# Reading a minibinder interface on MazF

The target was a bacterial MazF, a member of a family of RNA-cleaving toxins normally held in check by the antitoxin MazE.

Target sequence: MKRGDVVIVSLSGDYGKMRPAVVVQHDQANPTHASIVVCPFSSCLIDAPLFRISVEPTATNGLETTSQIMVDKISAVRRDRLRQVVGRLDDAVMVQINRTLALWLGL

The starting minibinder, 93 residues long: SKEEAALNKVMDFVRKMAAAEYKSPEELIAAFDKLEKLLQKQKNDLSPQGFVAIFAGLNKVVAEKFGDSPEYDKLYAIPTKIVHDTMKEVVKQ

The site on MazF consisted largely of loops. One of them presented the nonpolar side chains of I46, A48, P49, L50 and F51, along with backbone groups open to hydrogen bonding. L103 and W104, on a nearby target helix, extended this greasy surface, while R19, D72 and K73 formed a charged region. The binder faced the site mainly with its third and fourth helices.

All structures here were modelled, so every effect on binding should be read as a prediction, not a measurement. Each variant was made from the best design so far, the incumbent, and compared with it.

## The helix faces around target F51

The first variant, F55Y in the binder's third helix, came out behind the starting design in the prediction. Binder F55 had rested against target F51, D72 and W104. Tyrosine kept those neighbours and added a hydrogen bond to D72. A hydroxyl must shed water to enter a partly nonpolar pocket, and the new bond may not have repaid that cost.

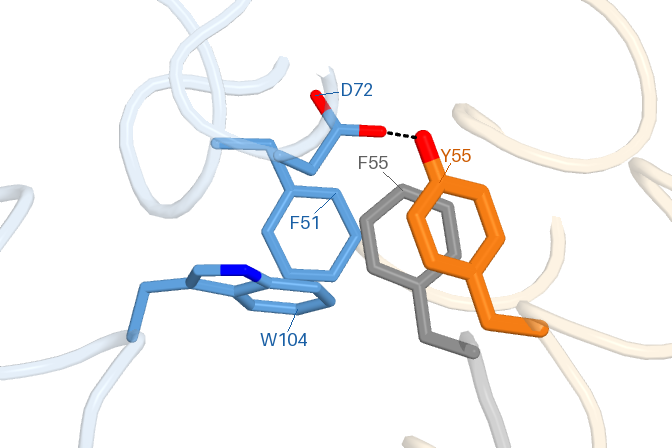
Binder edit F55Y beside target F51, D72 and W104, with the old side chain in gray, the new one in orange and the target residues in blue. In every panel, a dashed line is a polar contact in that particular model; a bond that most other predictions lack is treated as absent in the text.

H84W, in the fourth helix, fell far behind. Binder H84 had lain against target A48, P49, L50 and F51 and formed a hydrogen bond to the L50 backbone. With tryptophan there, the binder could not be placed reliably, leaving no new contacts to inspect. The double ring was plausibly too large for this bend in the loop.

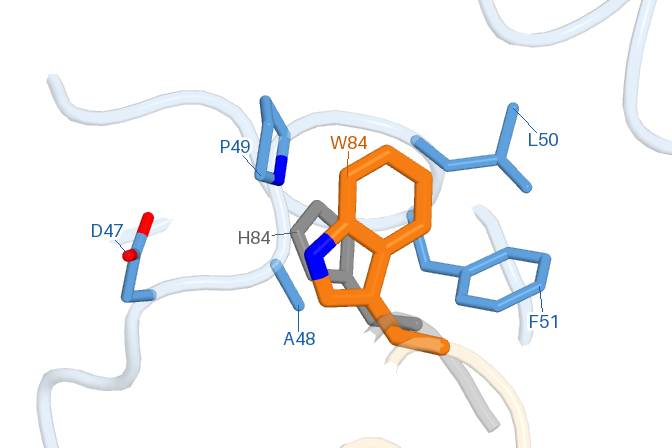
Binder edit H84W with target D47, A48, P49, L50 and F51.

The pair F55Y/K74R trailed the incumbent. Binder Y55 again added a hydrogen bond to target D72 while keeping the phenylalanine's packing, and binder position 74 only grazed target C44, whether as lysine or arginine. Because F55Y had already lost alone, the tyrosine was the simplest explanation.

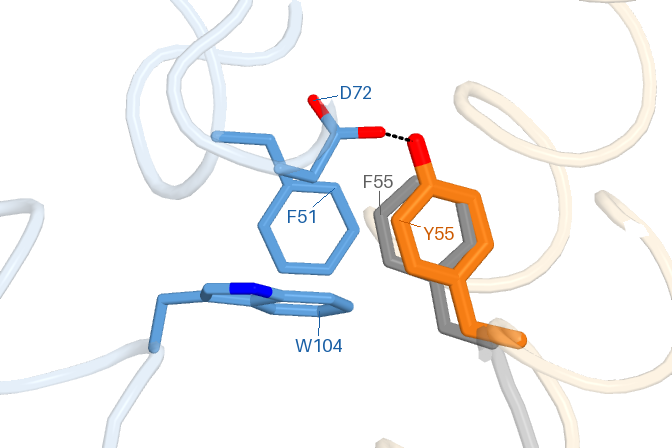
The F55Y edit of this pair, with target F51, D72 and W104.

M87L finished level in the prediction and was not kept. Binder M87 had leaned on target L50, whereas leucine leaned on the adjacent F51. Trading one nonpolar contact for another, with a side chain of similar size, apparently changed little.

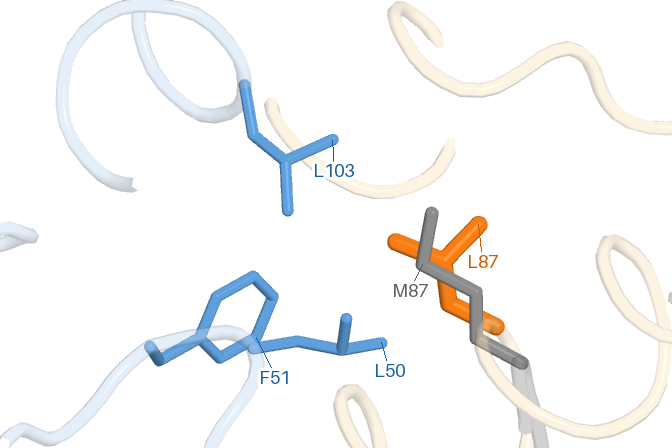
Binder edit M87L near target L50, F51 and L103.

With K81Y, the design came out far behind. Binder K81 had donated a hydrogen bond to the backbone of target D47, and the tyrosine variant had no dependable modelled placement. Lysine can steer its charged tip toward a backbone carbonyl on a slender, flexible chain, a reach that a stiff ring probably could not reproduce.

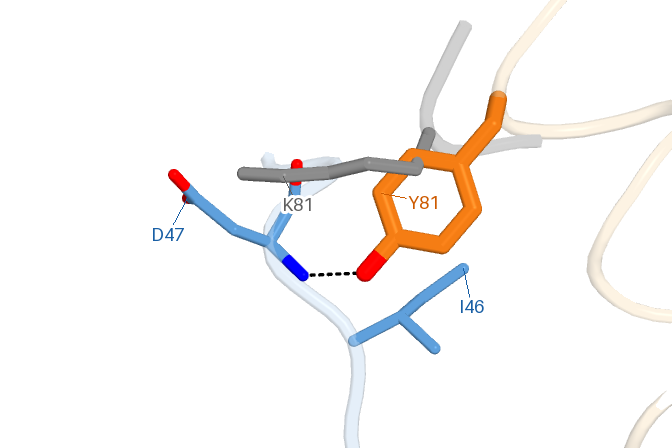
Binder edit K81Y next to target I46 and D47.

F55R/H84F also landed far behind. Binder F55 had met target F51, D72 and W104, and binder H84 had bonded to the target's L50 backbone, but the variant's position was too uncertain to describe. Arginine brought a charge toward aromatic surface, and phenylalanine had no side-chain group for hydrogen bonding. Either edit, or both, could have caused the loss.

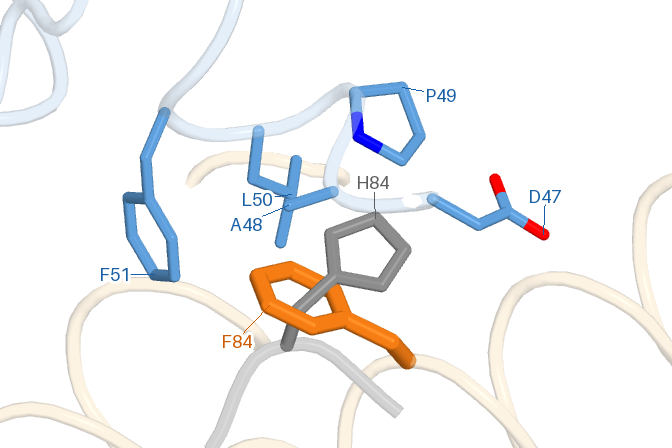
The H84F edit of this pair, with the target loop from D47 to F51.

H84N came out ahead in the prediction and became the incumbent. Like histidine, binder N84 touched target A48, L50 and F51 and hydrogen-bonded to the L50 backbone, although it gave up P49. Binder K88 also settled against target L50. Set beside the tryptophan result, this suggested that a compact polar group could satisfy the backbone while letting the helix sit more comfortably against the loop.

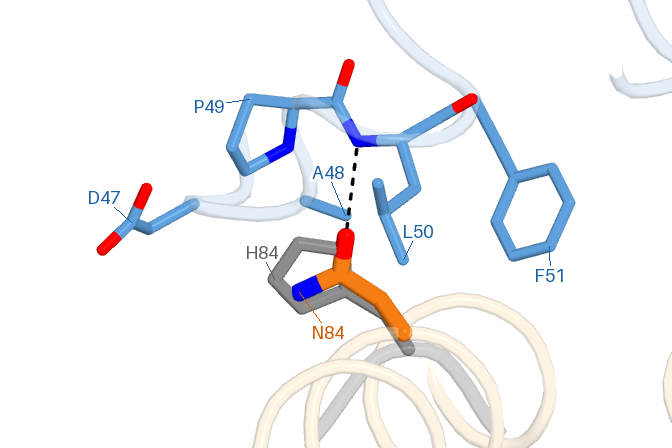
Binder edit H84N with target D47, A48, P49, L50 and F51.

On that background, M87F dropped far behind. In the new incumbent, binder M87 reached both target L50 and F51, while the phenylalanine variant yielded no trustworthy arrangement of the complex. Leucine had been tolerated here, so the likely trouble was the bulk and rigidity of the ring. A nonpolar side chain still has to fit the space available.

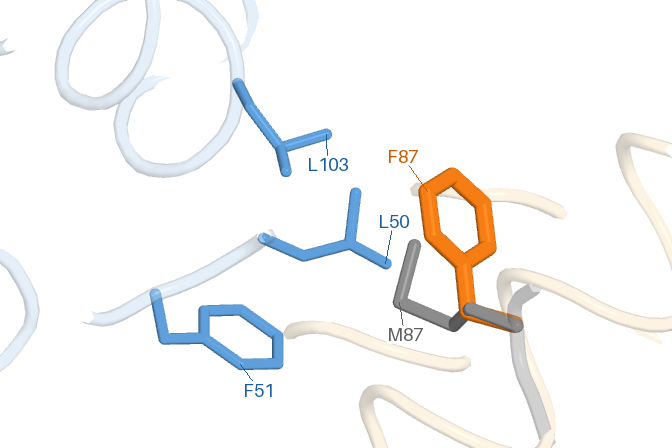
Binder edit M87F, with the variant laid onto the earlier design's pose, near target L50, F51 and L103.

The prediction put V83M behind the incumbent. Valine and methionine both contacted target F51, but the interface thinned elsewhere: binder Y76 lost its hydrogen bond and packing with target D72, and binder M87 let go of target L50. The longer side chain may have nudged the fourth helix, disturbing contacts on either side of the edit.

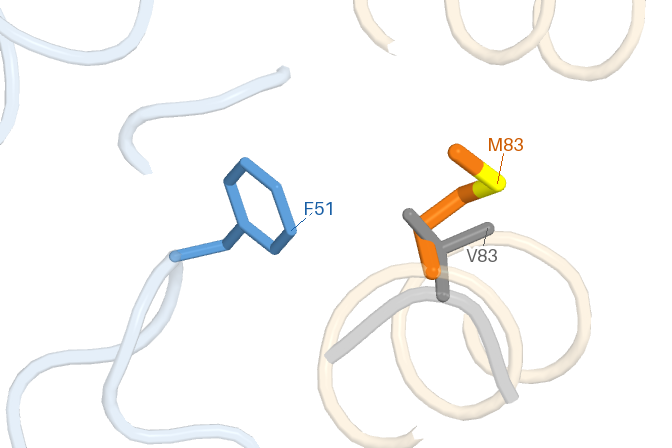
Binder edit V83M beside target F51.

## Target K73, L50 and the W104 patch

A63D/K88M moved ahead, and both edits joined H84N in the incumbent. Binder A63, in the third helix, had made no lasting contact, whereas aspartate formed a salt bridge with target K73. At binder position 88, methionine lay against target L50 as lysine had, but without bringing a charge to that nonpolar side chain. Both changes made chemical sense, and since neither was tried alone, the credit could not be divided.

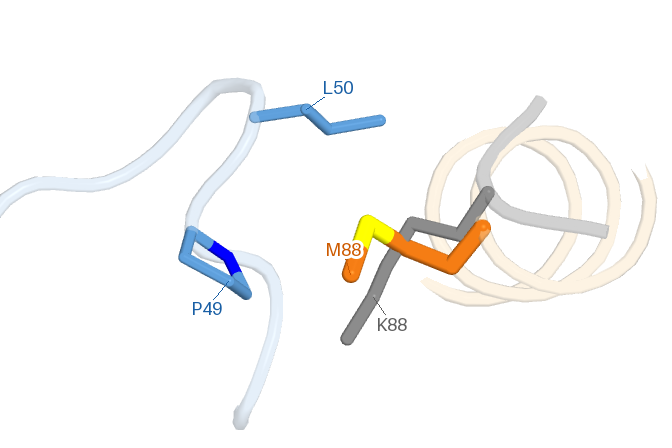
The K88M edit of this pair, with target P49 and L50.

Q42Y/M87L roughly tied with the incumbent and was set aside. Binder position 42, in the second helix, had no persistent target partner before or after. Leucine at binder position 87 kept target L50 but lost F51, and binder D68 picked up a contact with target Y15. The result agreed with the earlier sign that leucine could stand in for this methionine.

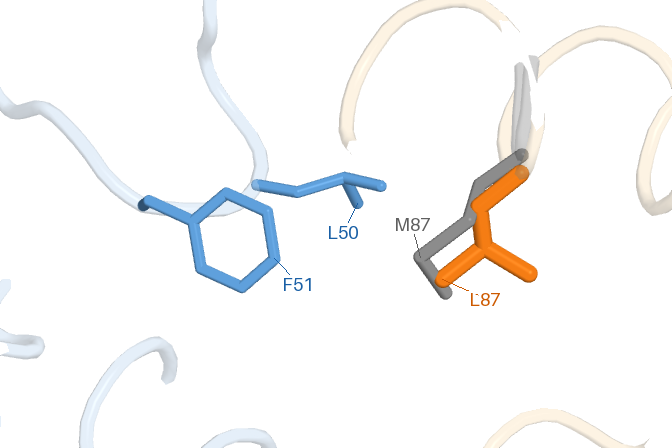
The M87L edit of this pair, with target L50 and F51.

F55L came out ahead in the prediction and was carried forward. Leucine retained the phenylalanine's contacts with target F51, D72 and W104. Around it, binder V52 reached target L103, binder A56 met target W104, and binder N59 gained a hydrogen bond to the target's D72 backbone, although binder Y76 lost its packing and side-chain bond with D72. A smaller nonpolar residue seemed to let the third helix seat more closely, which also fitted the setback with the larger, more polar tyrosine.

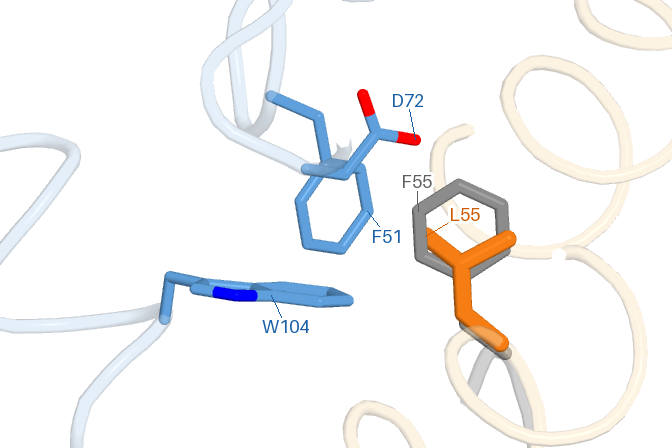
Binder edit F55L among target F51, D72 and W104.

## The polar surface around target R19 and D72

D73Q/Y76Q left the prediction about where it was, so the incumbent stayed. Binder D73 had formed a salt bridge with target R19 and a hydrogen bond to S42. Glutamine kept the S42 bond, added one to target D14, and rested against D14 and R19. Binder Q76 held on to target M70 but lost the tyrosine's contacts with K73 and the D72 backbone.

Nearby, binder Y72 shifted its packing from target K73 to D14, binder N59 met target K73, and binder G67 made a backbone hydrogen bond with target D14. Gains and losses appeared to cancel across this polar surface.

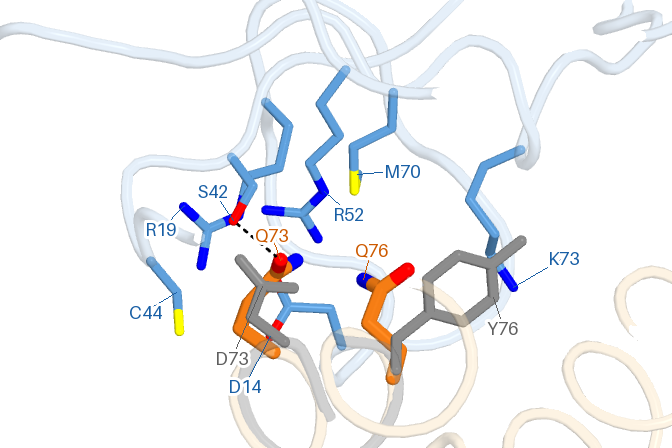
Binder edits D73Q/Y76Q with target D14, R19, S42, C44, R52, M70 and K73.

N59T/D63W ended up far behind. Binder N59 had hydrogen-bonded to both the side chain and the backbone of target D72, which the shorter threonine scarcely reached. Tryptophan at binder position 63 gave up the salt bridge with target K73 and merely brushed S12 and G13. Binder L55 also lost target D72, binder D73 lost its bond to target S42, and binder Y76 switched from the backbone of target D72 to its side chain. Removing the third helix's polar anchors together probably explained the drop, but each edit's share remained unknown.

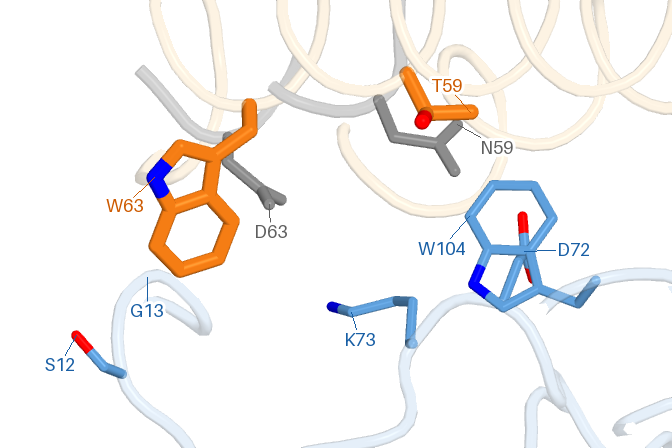
Binder edits N59T/D63W with target S12, G13, D72, K73 and W104.

## The binder loop between the third and fourth helices

S69P came out neither ahead nor behind and was not retained. Binder S69 had no stable contact with the target, while proline lay against target K17. Binder Y72 lost its hold on target K73, and binder Y76 gained a hydrogen bond to that lysine while leaving target M70. The rearrangement brought no evident net benefit.

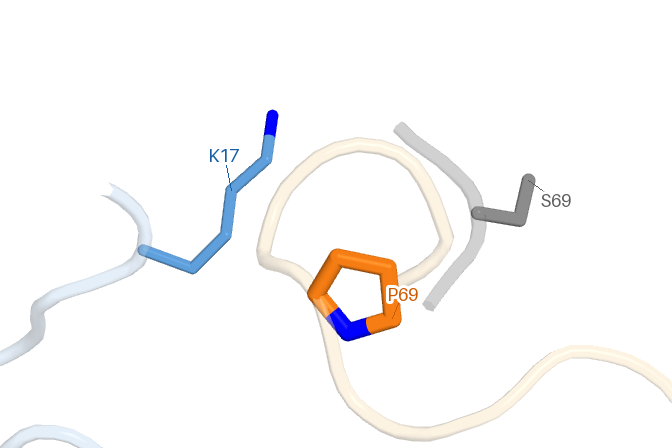
Binder edit S69P near target K17, with the old binder laid onto the new pose.

G67D likewise drew level, leaving the incumbent in place. Binder G67 had no consistent target partner in that design, and aspartate only skimmed target S12. The added charge presumably stayed mostly in water, where it made little difference.

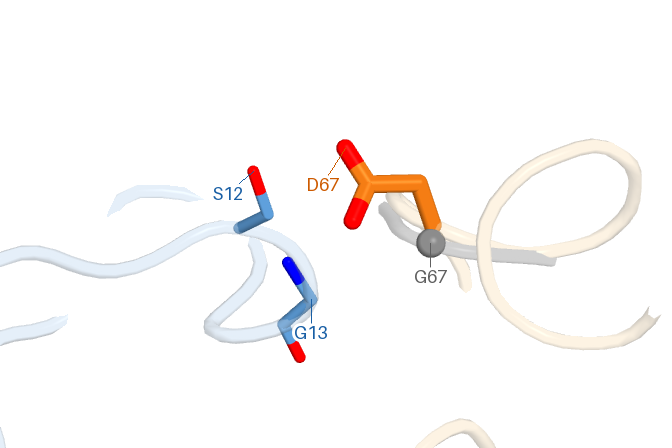
Binder edit G67D beside target S12 and G13.

## The interface as a whole

The best design overall carried F55L/A63D/H84N/K88M. It came out far ahead of the starting design in the prediction, and its interface was modelled with confidence.

Final sequence: SKEEAALNKVMDFVRKMAAAEYKSPEELIAAFDKLEKLLQKQKNDLSPQGFVAILAGLNKVVDEKFGDSPEYDKLYAIPTKIVNDTMMEVVKQ

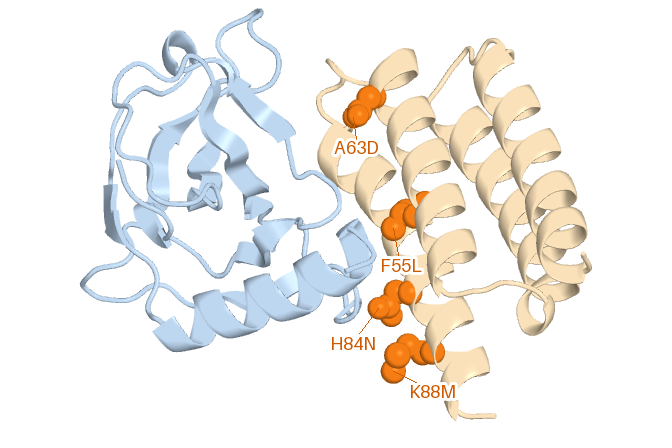
The whole final complex, with the target in pale blue, the binder in pale orange and the side chains that differ from the start as orange spheres.

Along the target loop from I46 to F51, the predictions favored close nonpolar packing combined with hydrogen bonds to the backbone. Binder K81 and a compact N84 supplied those bonds, to target D47 and L50 respectively, while binder A77, T80, V83, M87 and M88 covered the loop's side chains. Valine was preferred to methionine at binder position 83, and either methionine or leucine served at 87.

On the binder's third helix, the predictions favored leucine at position 55, with V52 and A56 alongside it against target W104. They also favored keeping polar partners for the target's charges: binder N59 for target D72 and binder D63 for target K73, though neither position was tested alone. Binder D73 and Y76 accepted a joint change to glutamine, and the edits in the connecting loop offered no predicted gain.

What the predictions chiefly disfavored was added bulk against the target loop, especially large aromatic rings at binder positions 81, 84 and 87. They also argued against a more polar side chain at 55 and against replacing N59 and D63 together. An extra contact was no guarantee of better predicted binding, and the favored side chains were generally modest in size, matched to the local chemistry, and apparently left their neighbours room to reach the target.